# Fitting a nanobody to the surface of a HigA antidote

Let's begin with the surface our binder covers. It is a patch of helices and adjoining loops on the addiction module HigA family antidote from Novispirillum itersonii, where acidic side chains lie among methionines, prolines and aromatic rings.

Here is the target: MTDAIDLPPPAPEHPGTVLRMEYLDPMGLSGNALAMALRVPPPRISELLRGRRGVTADTALRLGRYFGTGPELWMALQAAYDLHQVAPAVKAGITAEVPSAFGDDKATRKAHAKAIRRRLAAFTDAL

And here is the starting nanobody: QVQLQESGGGLVQAGGSLRLSCVASGRTFSKNTLVWFRQAPGKERKFVAAILFFYAVYAESVKGRFTISRDNAKNTVHLQMNSLKPEDTAVYYCHSFARKEKKFYWGKGTQVTVSS

Backbone model:
């Protein structure tokens, strides 16, 4: 083991890349075999593996059951990827055109965000 | 031979902290991916946090409170748990893939109990 291994960039990978590299390849499992096991059409899996299709809740539930991970891992991977893929200019445009319902008071926004996160966490844990 | 060993669980009061460790041995465990799950009594195992080749991801219920990290020299992954709440009470499992056995392995789990 060496720390001379090329460190990858800190960007999120597409969930399909994680699925291929961390699950399918080590198991020797083809995308077609996975599609058959998940009871979905082969293009759903092949496009996911190529990064052309995202993980939907339906796909996340099937992957979660098959691999014993639960769906939340796959949804978290998808969310991280989606947010990262939005170009900084697009994010800036959204900020410019969409007003803040609670104004720009940082403490108020932080308190509201915390309250929402708490509610979402309770809902997510109930699933 | 592949083994996962969790440690660091225990009893802590709400607002407290614990640091869990998962030591993975054997070449079959990827240093790129290790996942923490937790299971409360009578409930299904739930994803908590994962450290992947390029980044870490978290369940919404733990974002901002838990941090997953890796010590490559010791083939160990840590889960730093801050601002603990009673709802964090569960058995915490580490999970990884054993390439030679072509199986997913679960550790035996470590109990975390958060009292109010």
């Amino acid at each position: 083991m060496t720390d001379a291994i090329d460190l990858p960039p800190p960007a999120p990978e597409h969930p399909g890349t994680v699925l291929r590299m961390e699950y399918l390849d080590p198991m020797g499992l083809s995308g077609n075999a996975l599609a058959m096991a998940l009871r979905v059409p082969p293009p759903r899996i092949s496009e996911l593996l190529r990064g052309r299709r995202g993980v939907t809740a339906d796909t996340a539930l099937r992957l979660g059951r098959y691999f014993g991970t639960g769906p939340e891992l796959w949804m978290a991977l998808q969310a991280a990827y989606d947010l990262h893929q939005v170009a900084p200019a697009v994010k800036a445009g959204i900020t410019a055109e969409v007003p803040s319902a609670f104004g720009d008071d940082k403490a108020t926004r932080k308190a509201h965000a915390k309250a929402i996160r708490r509610r979402l966490a309770a809902f997510t844990d109930a699933l | 031979q592949v083994q996962l060993q969790e440690s660091g669980g225990g009893l802590v009061q709400a607002g407290g902290s614990l640091r869990l460790s998962c030591v993975a041995s054997g070449r079959t465990f990827s240093k790129n991916t290790l996942v923490w799950f937790r299971q409360a009594p009578g409930k299904e195992r739930k994803f908590v946090a994962a450290i992947l080749f390029f980044y870490a991801v978290y369940a919404e219920s733990v974002k901002g409170r838990f941090t997953i990290s890796r010590d490559n020299a010791k083939n160990t992954v840590h889960l730093q748990m801050n601002s603990l709440k009673p709802e964090d009470t569960a058995v915490y499992y580490c999970h990884s893939f054993a390439r030679k056995e072509k199986k997913f392995y679960w550790g035996k789990g470590t109990q975390v109990t958060v009292s109010s």

Numbering is sequential along each chain, with no antibody scheme applied. The structures and outcomes we will discuss are all computed from predicted complexes and their interfaces, and none is measured. Each round mutates the parent, meaning the best design so far, and mutations are always in the binder.

## Round 1: K31I+R99W

K31I+R99W makes the nanobody less likely to bind, by the model. Positive charges in CDR1 and CDR3 give way to hydrophobic side chains. Neither the start nor this variant can be placed reliably on the target, so no contact explains the drop.

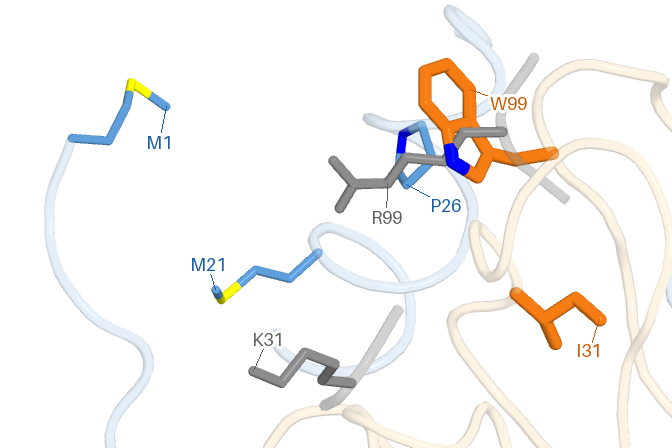
R99W and K31I with target M1, M21 and P26, showing old side chains in gray, new ones in orange and target residues in blue. Here and below, any dashes link polar atoms that lie close in one sampled model; the text counts only contacts that most of the models share.

## Round 2: K31I+N32L+T33H

With K31I+N32L+T33H, the predicted chance of binding falls. This polar stretch of CDR1 becomes greasier and gains an imidazole ring, but the binder's position stays uncertain.

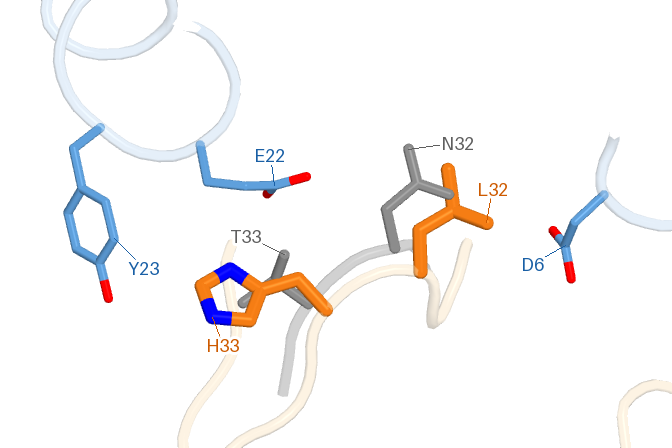
T33H and N32L with target D6, E22 and Y23.

## Round 3: T33R+F54N+Y55N

T33R+F54N+Y55N is less likely to bind, the model says. It adds a charge to CDR1 and trades CDR2 rings for small amides, with no dependable contacts to interpret.

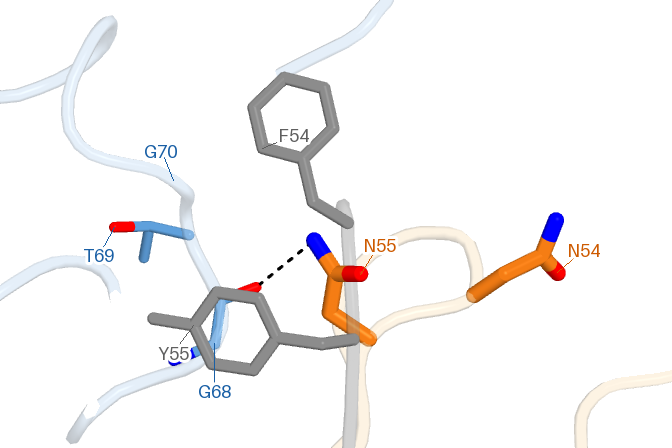
Y55N and F54N with target G68, T69 and G70, the old binder overlaid on the new pose.

## Round 4: F53R+F54R+F97L+F104H

F53R+F54R+F97L+F104H leaves the modelled likelihood of binding about the same. Replacing these phenylalanines in CDR2 and CDR3 does not settle the pose, and we keep the starting design.

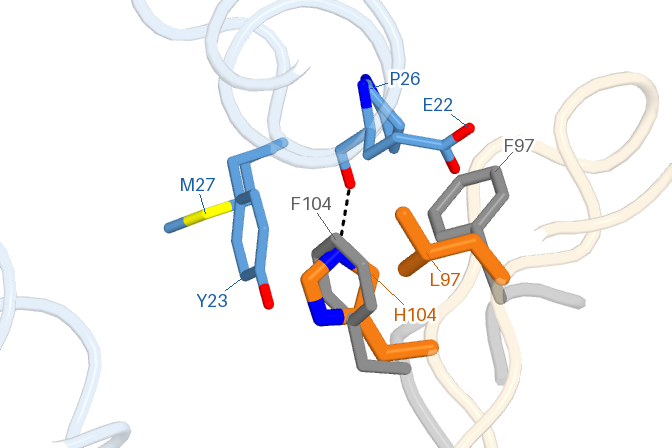
F104H and F97L with target E22, Y23, P26 and M27, the old binder overlaid on the new pose.

## Round 5: N32M+F54I+Y55V

For N32M+F54I+Y55V, the model finds binding less likely. CDR1 gains a methionine and CDR2 swaps rings for branched aliphatic side chains. Without a trustworthy complex, the cause stays open.

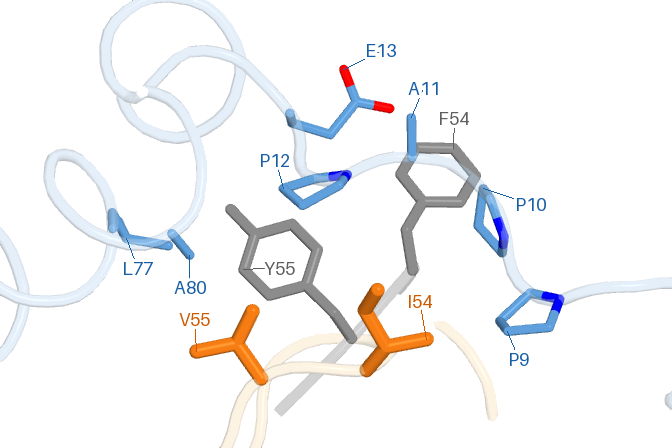
Y55V and F54I with target P10, E13, L77 and their neighbours.

## Round 6: S30D+N32I+F53Y+F104Y

S30D+N32I+F53Y+F104Y lowers the computed odds of binding. An acid and an isoleucine enter CDR1, and rings in CDR2 and CDR3 gain hydroxyls, yet no clear placement emerges.

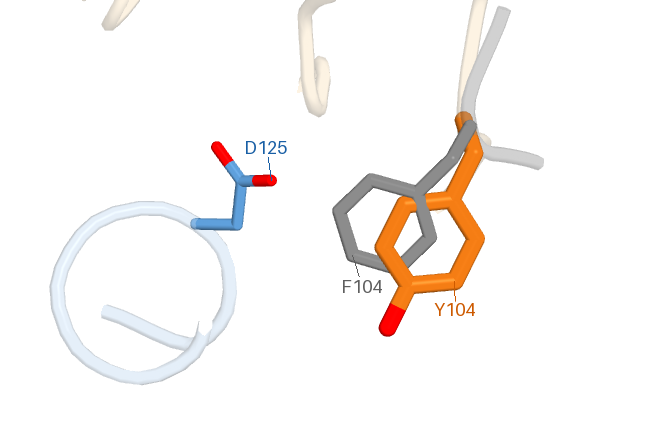
F104Y with target D125, the old binder overlaid on the new pose.

## Round 7: K31Q+F53I+F97Y+F104L

K31Q+F53I+F97Y+F104L comes out less likely to bind in the prediction. It removes a CDR1 charge and reshapes hydrophobic positions in the other loops. The interface remains undefined, and the start is still our parent.

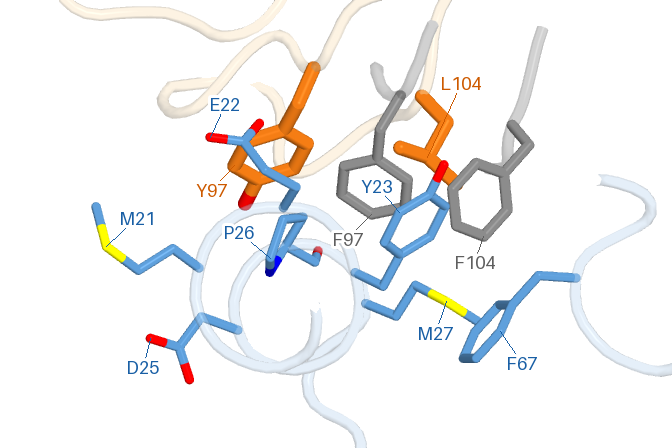
F97Y and F104L with target residues including Y23, P26, M27 and F67.

## Round 8: T33H+F53R+F54R

T33H+F53R+F54R is more likely to bind, by the model, and becomes the parent. Now we have a pose to read. In CDR1, H33 lies against target E22 and hydrogen-bonds to it. In CDR2, R53 and R54 form salt bridges with target E13, and R54 also rests on target P10.

Positive charges and hydrogen-bond donors plausibly suit these glutamates. But recall that the histidine appears in round 2, and the arginines in round 4, without a gain. Their value seems to depend on the accompanying mutations.

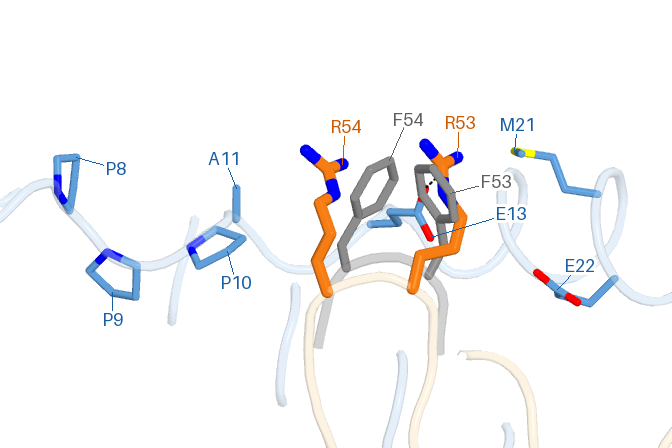
F54R and F53R with target residues including P10, E13 and E22.

## Round 9: F29D+R99M

F29D+R99M makes binding far more likely in the model, and we carry both forward. In CDR3, R99 meets only target P26, whereas M99 lies across target Y23, P26 and M27. A flexible, uncharged side chain probably fits this hydrophobic patch better. Position 29 in CDR1 makes no lasting contact either way, though we cannot separate its contribution.

The pose also moves. Binder H33 gains a hydrogen bond to the backbone of target E22, binder L52 settles against that glutamate, and the backbone of binder R53 bonds to it. Meanwhile, binder K46, F47 and L52 let go of target E72, A76 and V18, respectively.

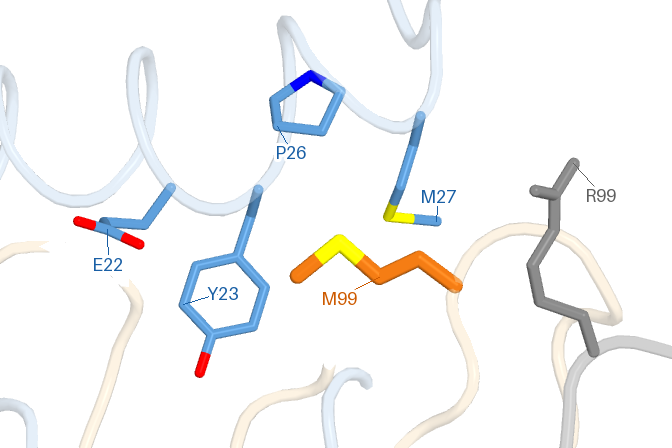
R99M with target E22, Y23, P26 and M27, the old binder overlaid on the new pose.

## Round 10: F97W+K100Y

With F97W+K100Y, predicted binding becomes far less likely. In the parent's CDR3, F97 presses on target M27, while K100 has no steady partner. The variant loses its defined pose. Tryptophan may be too bulky at 97, but K100Y could share the blame.

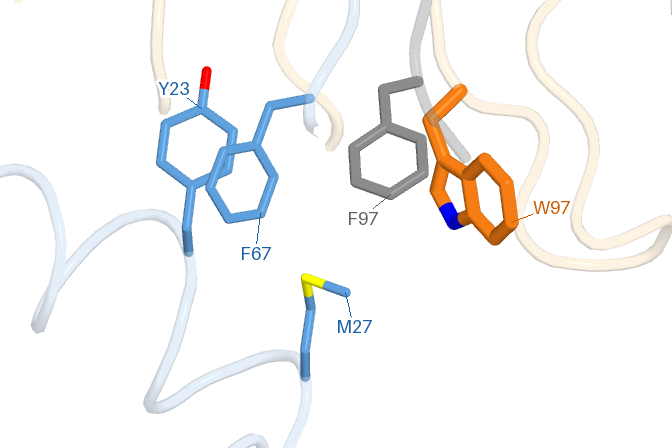
F97W with target Y23, M27 and F67, the variant overlaid on the parent's pose.

## Round 11: R54P+Y55R+M99I

R54P+Y55R+M99I sharply cuts the modelled chance of binding. In the parent, R54 touches target M21 and hydrogen-bonds through its backbone to target E22. Binder Y55 bonds to target E13 and covers E13, V18 and E22, while binder M99 fills the hydrophobic patch.

The variant cannot be placed reliably. Proline lacks a backbone NH and isoleucine has less reach than methionine, so there are several possible causes besides the lost ring.

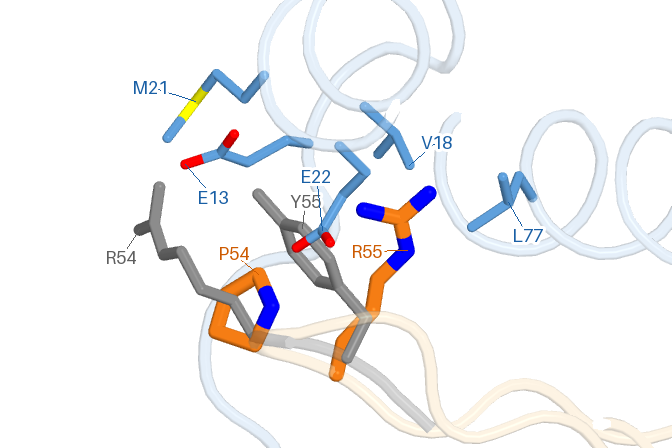
Y55R and R54P with target E13, V18, M21, E22 and L77, the variant overlaid on the parent's pose.

## Round 12: I51P+Y55G

I51P+Y55G is much less likely to bind, according to the model. Binder I51 has no stable target contact, while glycine at 55 removes the ring lying on target E13, V18 and E22. No convincing pose remains, perhaps because proline and glycine together disturb the shape of CDR2.

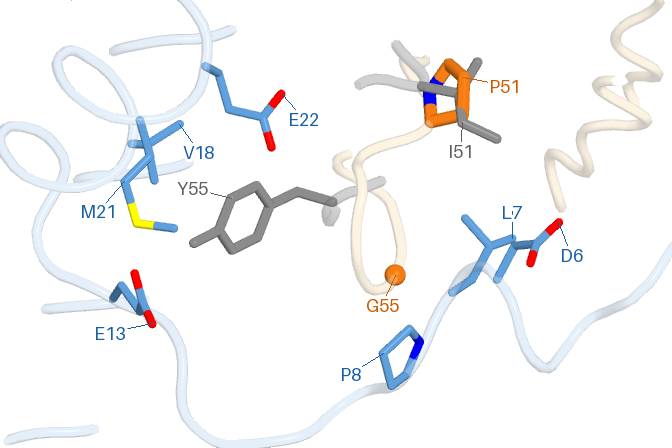
Y55G and I51P with target residues including E13, V18 and E22, the variant overlaid on the parent's pose.

## Round 13: V35L+Y55A+Y58V+F104S

V35L+Y55A+Y58V+F104S is predicted to be about as likely to bind as the parent, which we keep. Binder A55 only grazes the target and lacks the bond to E13, and binder S104 gives up the packing on target F67 and G68. Position 58 still just brushes target A76.

In exchange, binder L35 sits more firmly on target T69 than valine does. The pose shifts, bringing binder K46, R54 and V57 against target E72, E22 and A76, although binder V57 leaves target L73 and binder H95 loses its bond to target G68. Gains may offset losses. Notice that Y55 is replaceable in this setting.

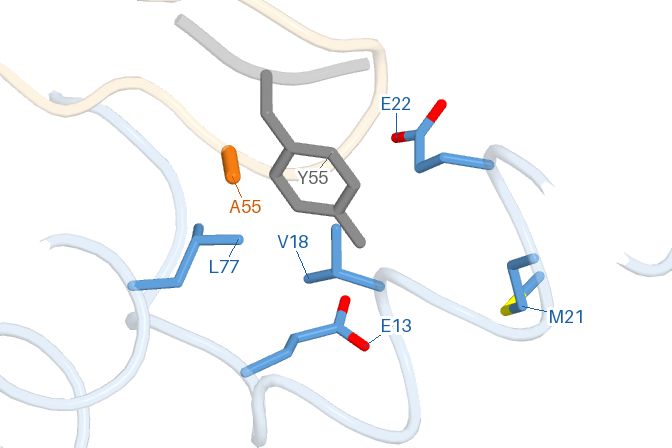
Y55A with target E13, V18, M21, E22 and L77.

## Round 14: K31I+N32L+F104H

K31I+N32L+F104H raises the computed likelihood of binding, giving us a new parent. Position 31 still has no steady contact, but L32 reaches target Y23, P26 and M27, which asparagine does not engage. Binder F104 packs against target F67 and G68. Histidine keeps the F67 contact and adds a hydrogen bond to the backbone of target Y66, which a phenyl ring cannot offer.

Binder F97 and K102 also pick up target F67 and M27, respectively, while binder H33 loses its hold on target E22. K31I and N32L belong to the unfavorable round 2 as well, so any benefit may need an established pose.

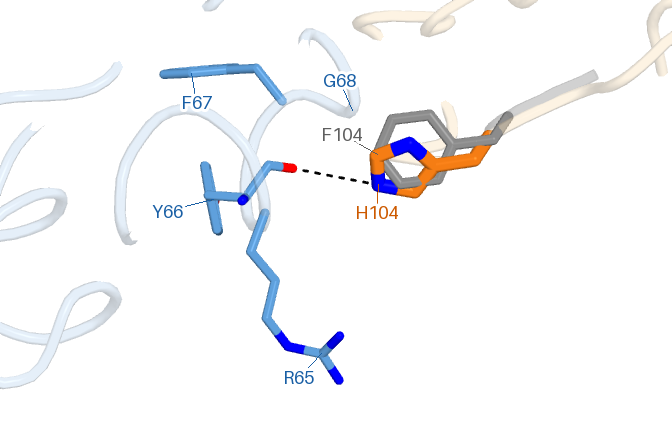
F104H with target R65, Y66, F67 and G68.

## Round 15: A56I+Y58F+F97L+A98D

A56I+Y58F+F97L+A98D is more likely to bind, by the model, and all four mutations pass into the parent. Binder F97 touches target M27 and F67, whereas the smaller L97 touches Y23 and M27. Positions 56 and 98 have no persistent contact before or after, and 58 only skims target A76.

Binder H33 regains its packing and hydrogen bonds with target E22, while binder L32 releases target Y23 and M27, and binder L52 leaves Y23. Leucine may let the loops resettle around this helix, though nothing isolates its effect.

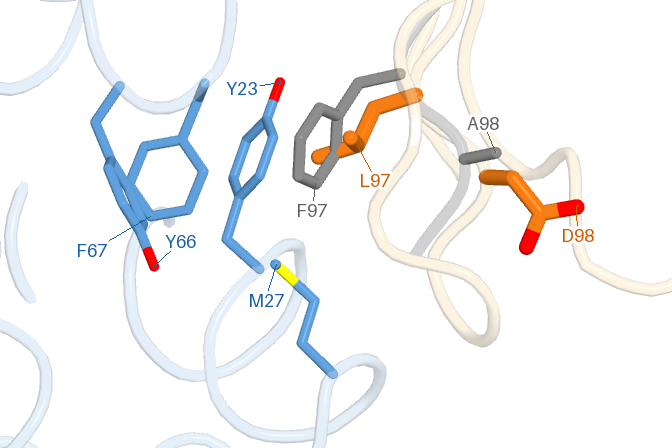
F97L and A98D with target Y23, M27, Y66 and F67.

## Round 16: Y55D+H95S+L97G

After Y55D+H95S+L97G, the model considers binding far less likely. The parent uses Y55 on target P10, E13, V18 and E22, H95 to bond with the backbone of target G68, and L97 on target Y23 and M27. The variant has no reliable pose. Aspartate may be repelled by the glutamates, and serine and glycine probably leave gaps.

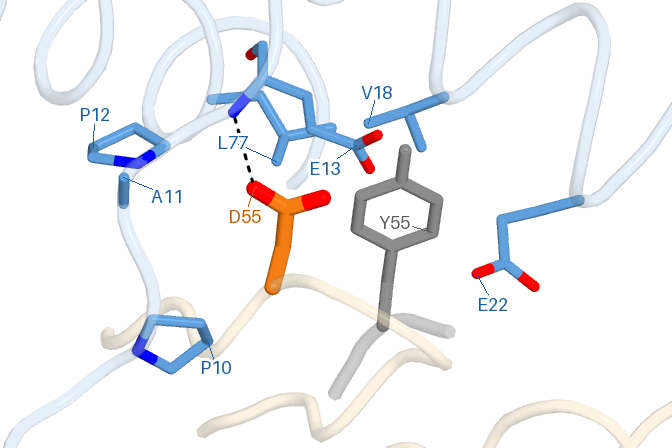
Y55D with target residues including P10, E13, V18 and E22.

## Round 17: L34M+K102G

L34M+K102G makes little difference to the predicted chance of binding, so the parent stays. Position 34 in CDR1 has no regular target partner in either form. In CDR3, glycine nearly erases the contact of K102 with target M27, which suggests that this contact matters little.

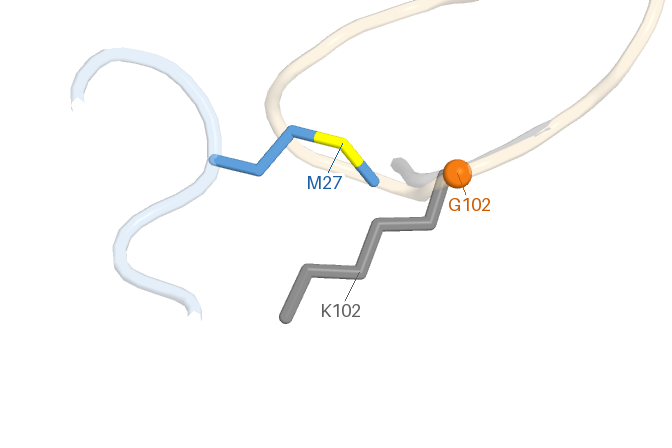
K102G with target M27.

## Round 18: L52F+R53Y+F58W+L97N

L52F+R53Y+F58W+L97N leaves the nanobody far less likely to bind in the model. In the parent, L52 leans on target E22, and R53 forms a salt bridge with that glutamate and bonds to the backbone of target M21. Binder F58 hardly meets target A76, and binder L97 lies on target Y23 and M27.

The variant's placement is uncertain. Lost charge, crowding by larger rings and a polar amide on a hydrophobic patch are all plausible reasons.

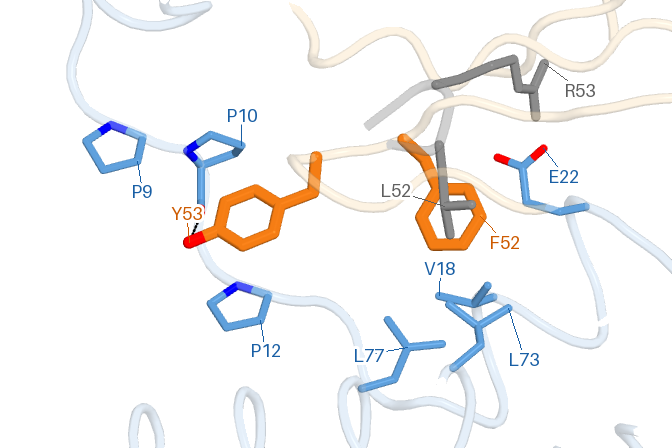
L52F and R53Y with target residues including P10, V18, E22 and L73.

## What this target wants

The best design overall is the one from round 15. By the model, it is far more likely to bind than the start, and its interface is predicted with confidence.

Here is its sequence: QVQLQESGGGLVQAGGSLRLSCVASGRTDSILHLVWFRQAPGKERKFVAAILRRYIVFAESVKGRFTISRDNAKNTVHLQMNSLKPEDTAVYYCHSLDMKEKKHYWGKGTQVTVSS

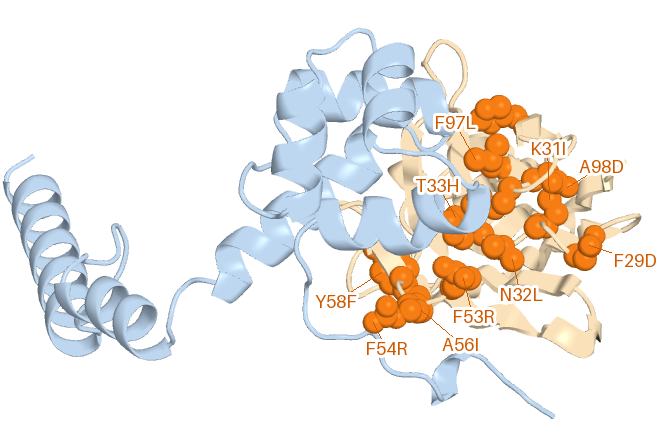
The whole final complex, with the target in pale blue, the binder in pale orange and side chains that differ from the start as orange spheres.

Around target E13 and E22, the predictions favor positive charge and hydrogen-bond donors: histidine at binder position 33 and arginines at 53 and 54, with L52 and Y55 packing alongside. On target Y23, P26 and M27, they favor medium-sized hydrophobic side chains, namely binder L32, L97 and M99.

Along target Y66 to G68, binder H95 and H104 offer rings that both pack and hydrogen-bond to the backbone. Framework F37 rests on target T69, framework F47 on target E72 and L73, and CDR2's V57 on target L73 and L77.

The cautions are inferences, because every mutation comes in a group. The predictions disfavor combinations that put proline in CDR2, place an acid near the target's glutamates, remove the arginine at 53 or 54, or make position 97 very bulky, tiny or polar. They favor a binder that meets the acidic side of this surface with donors and positive charge, and the hydrophobic side with leucine and methionine.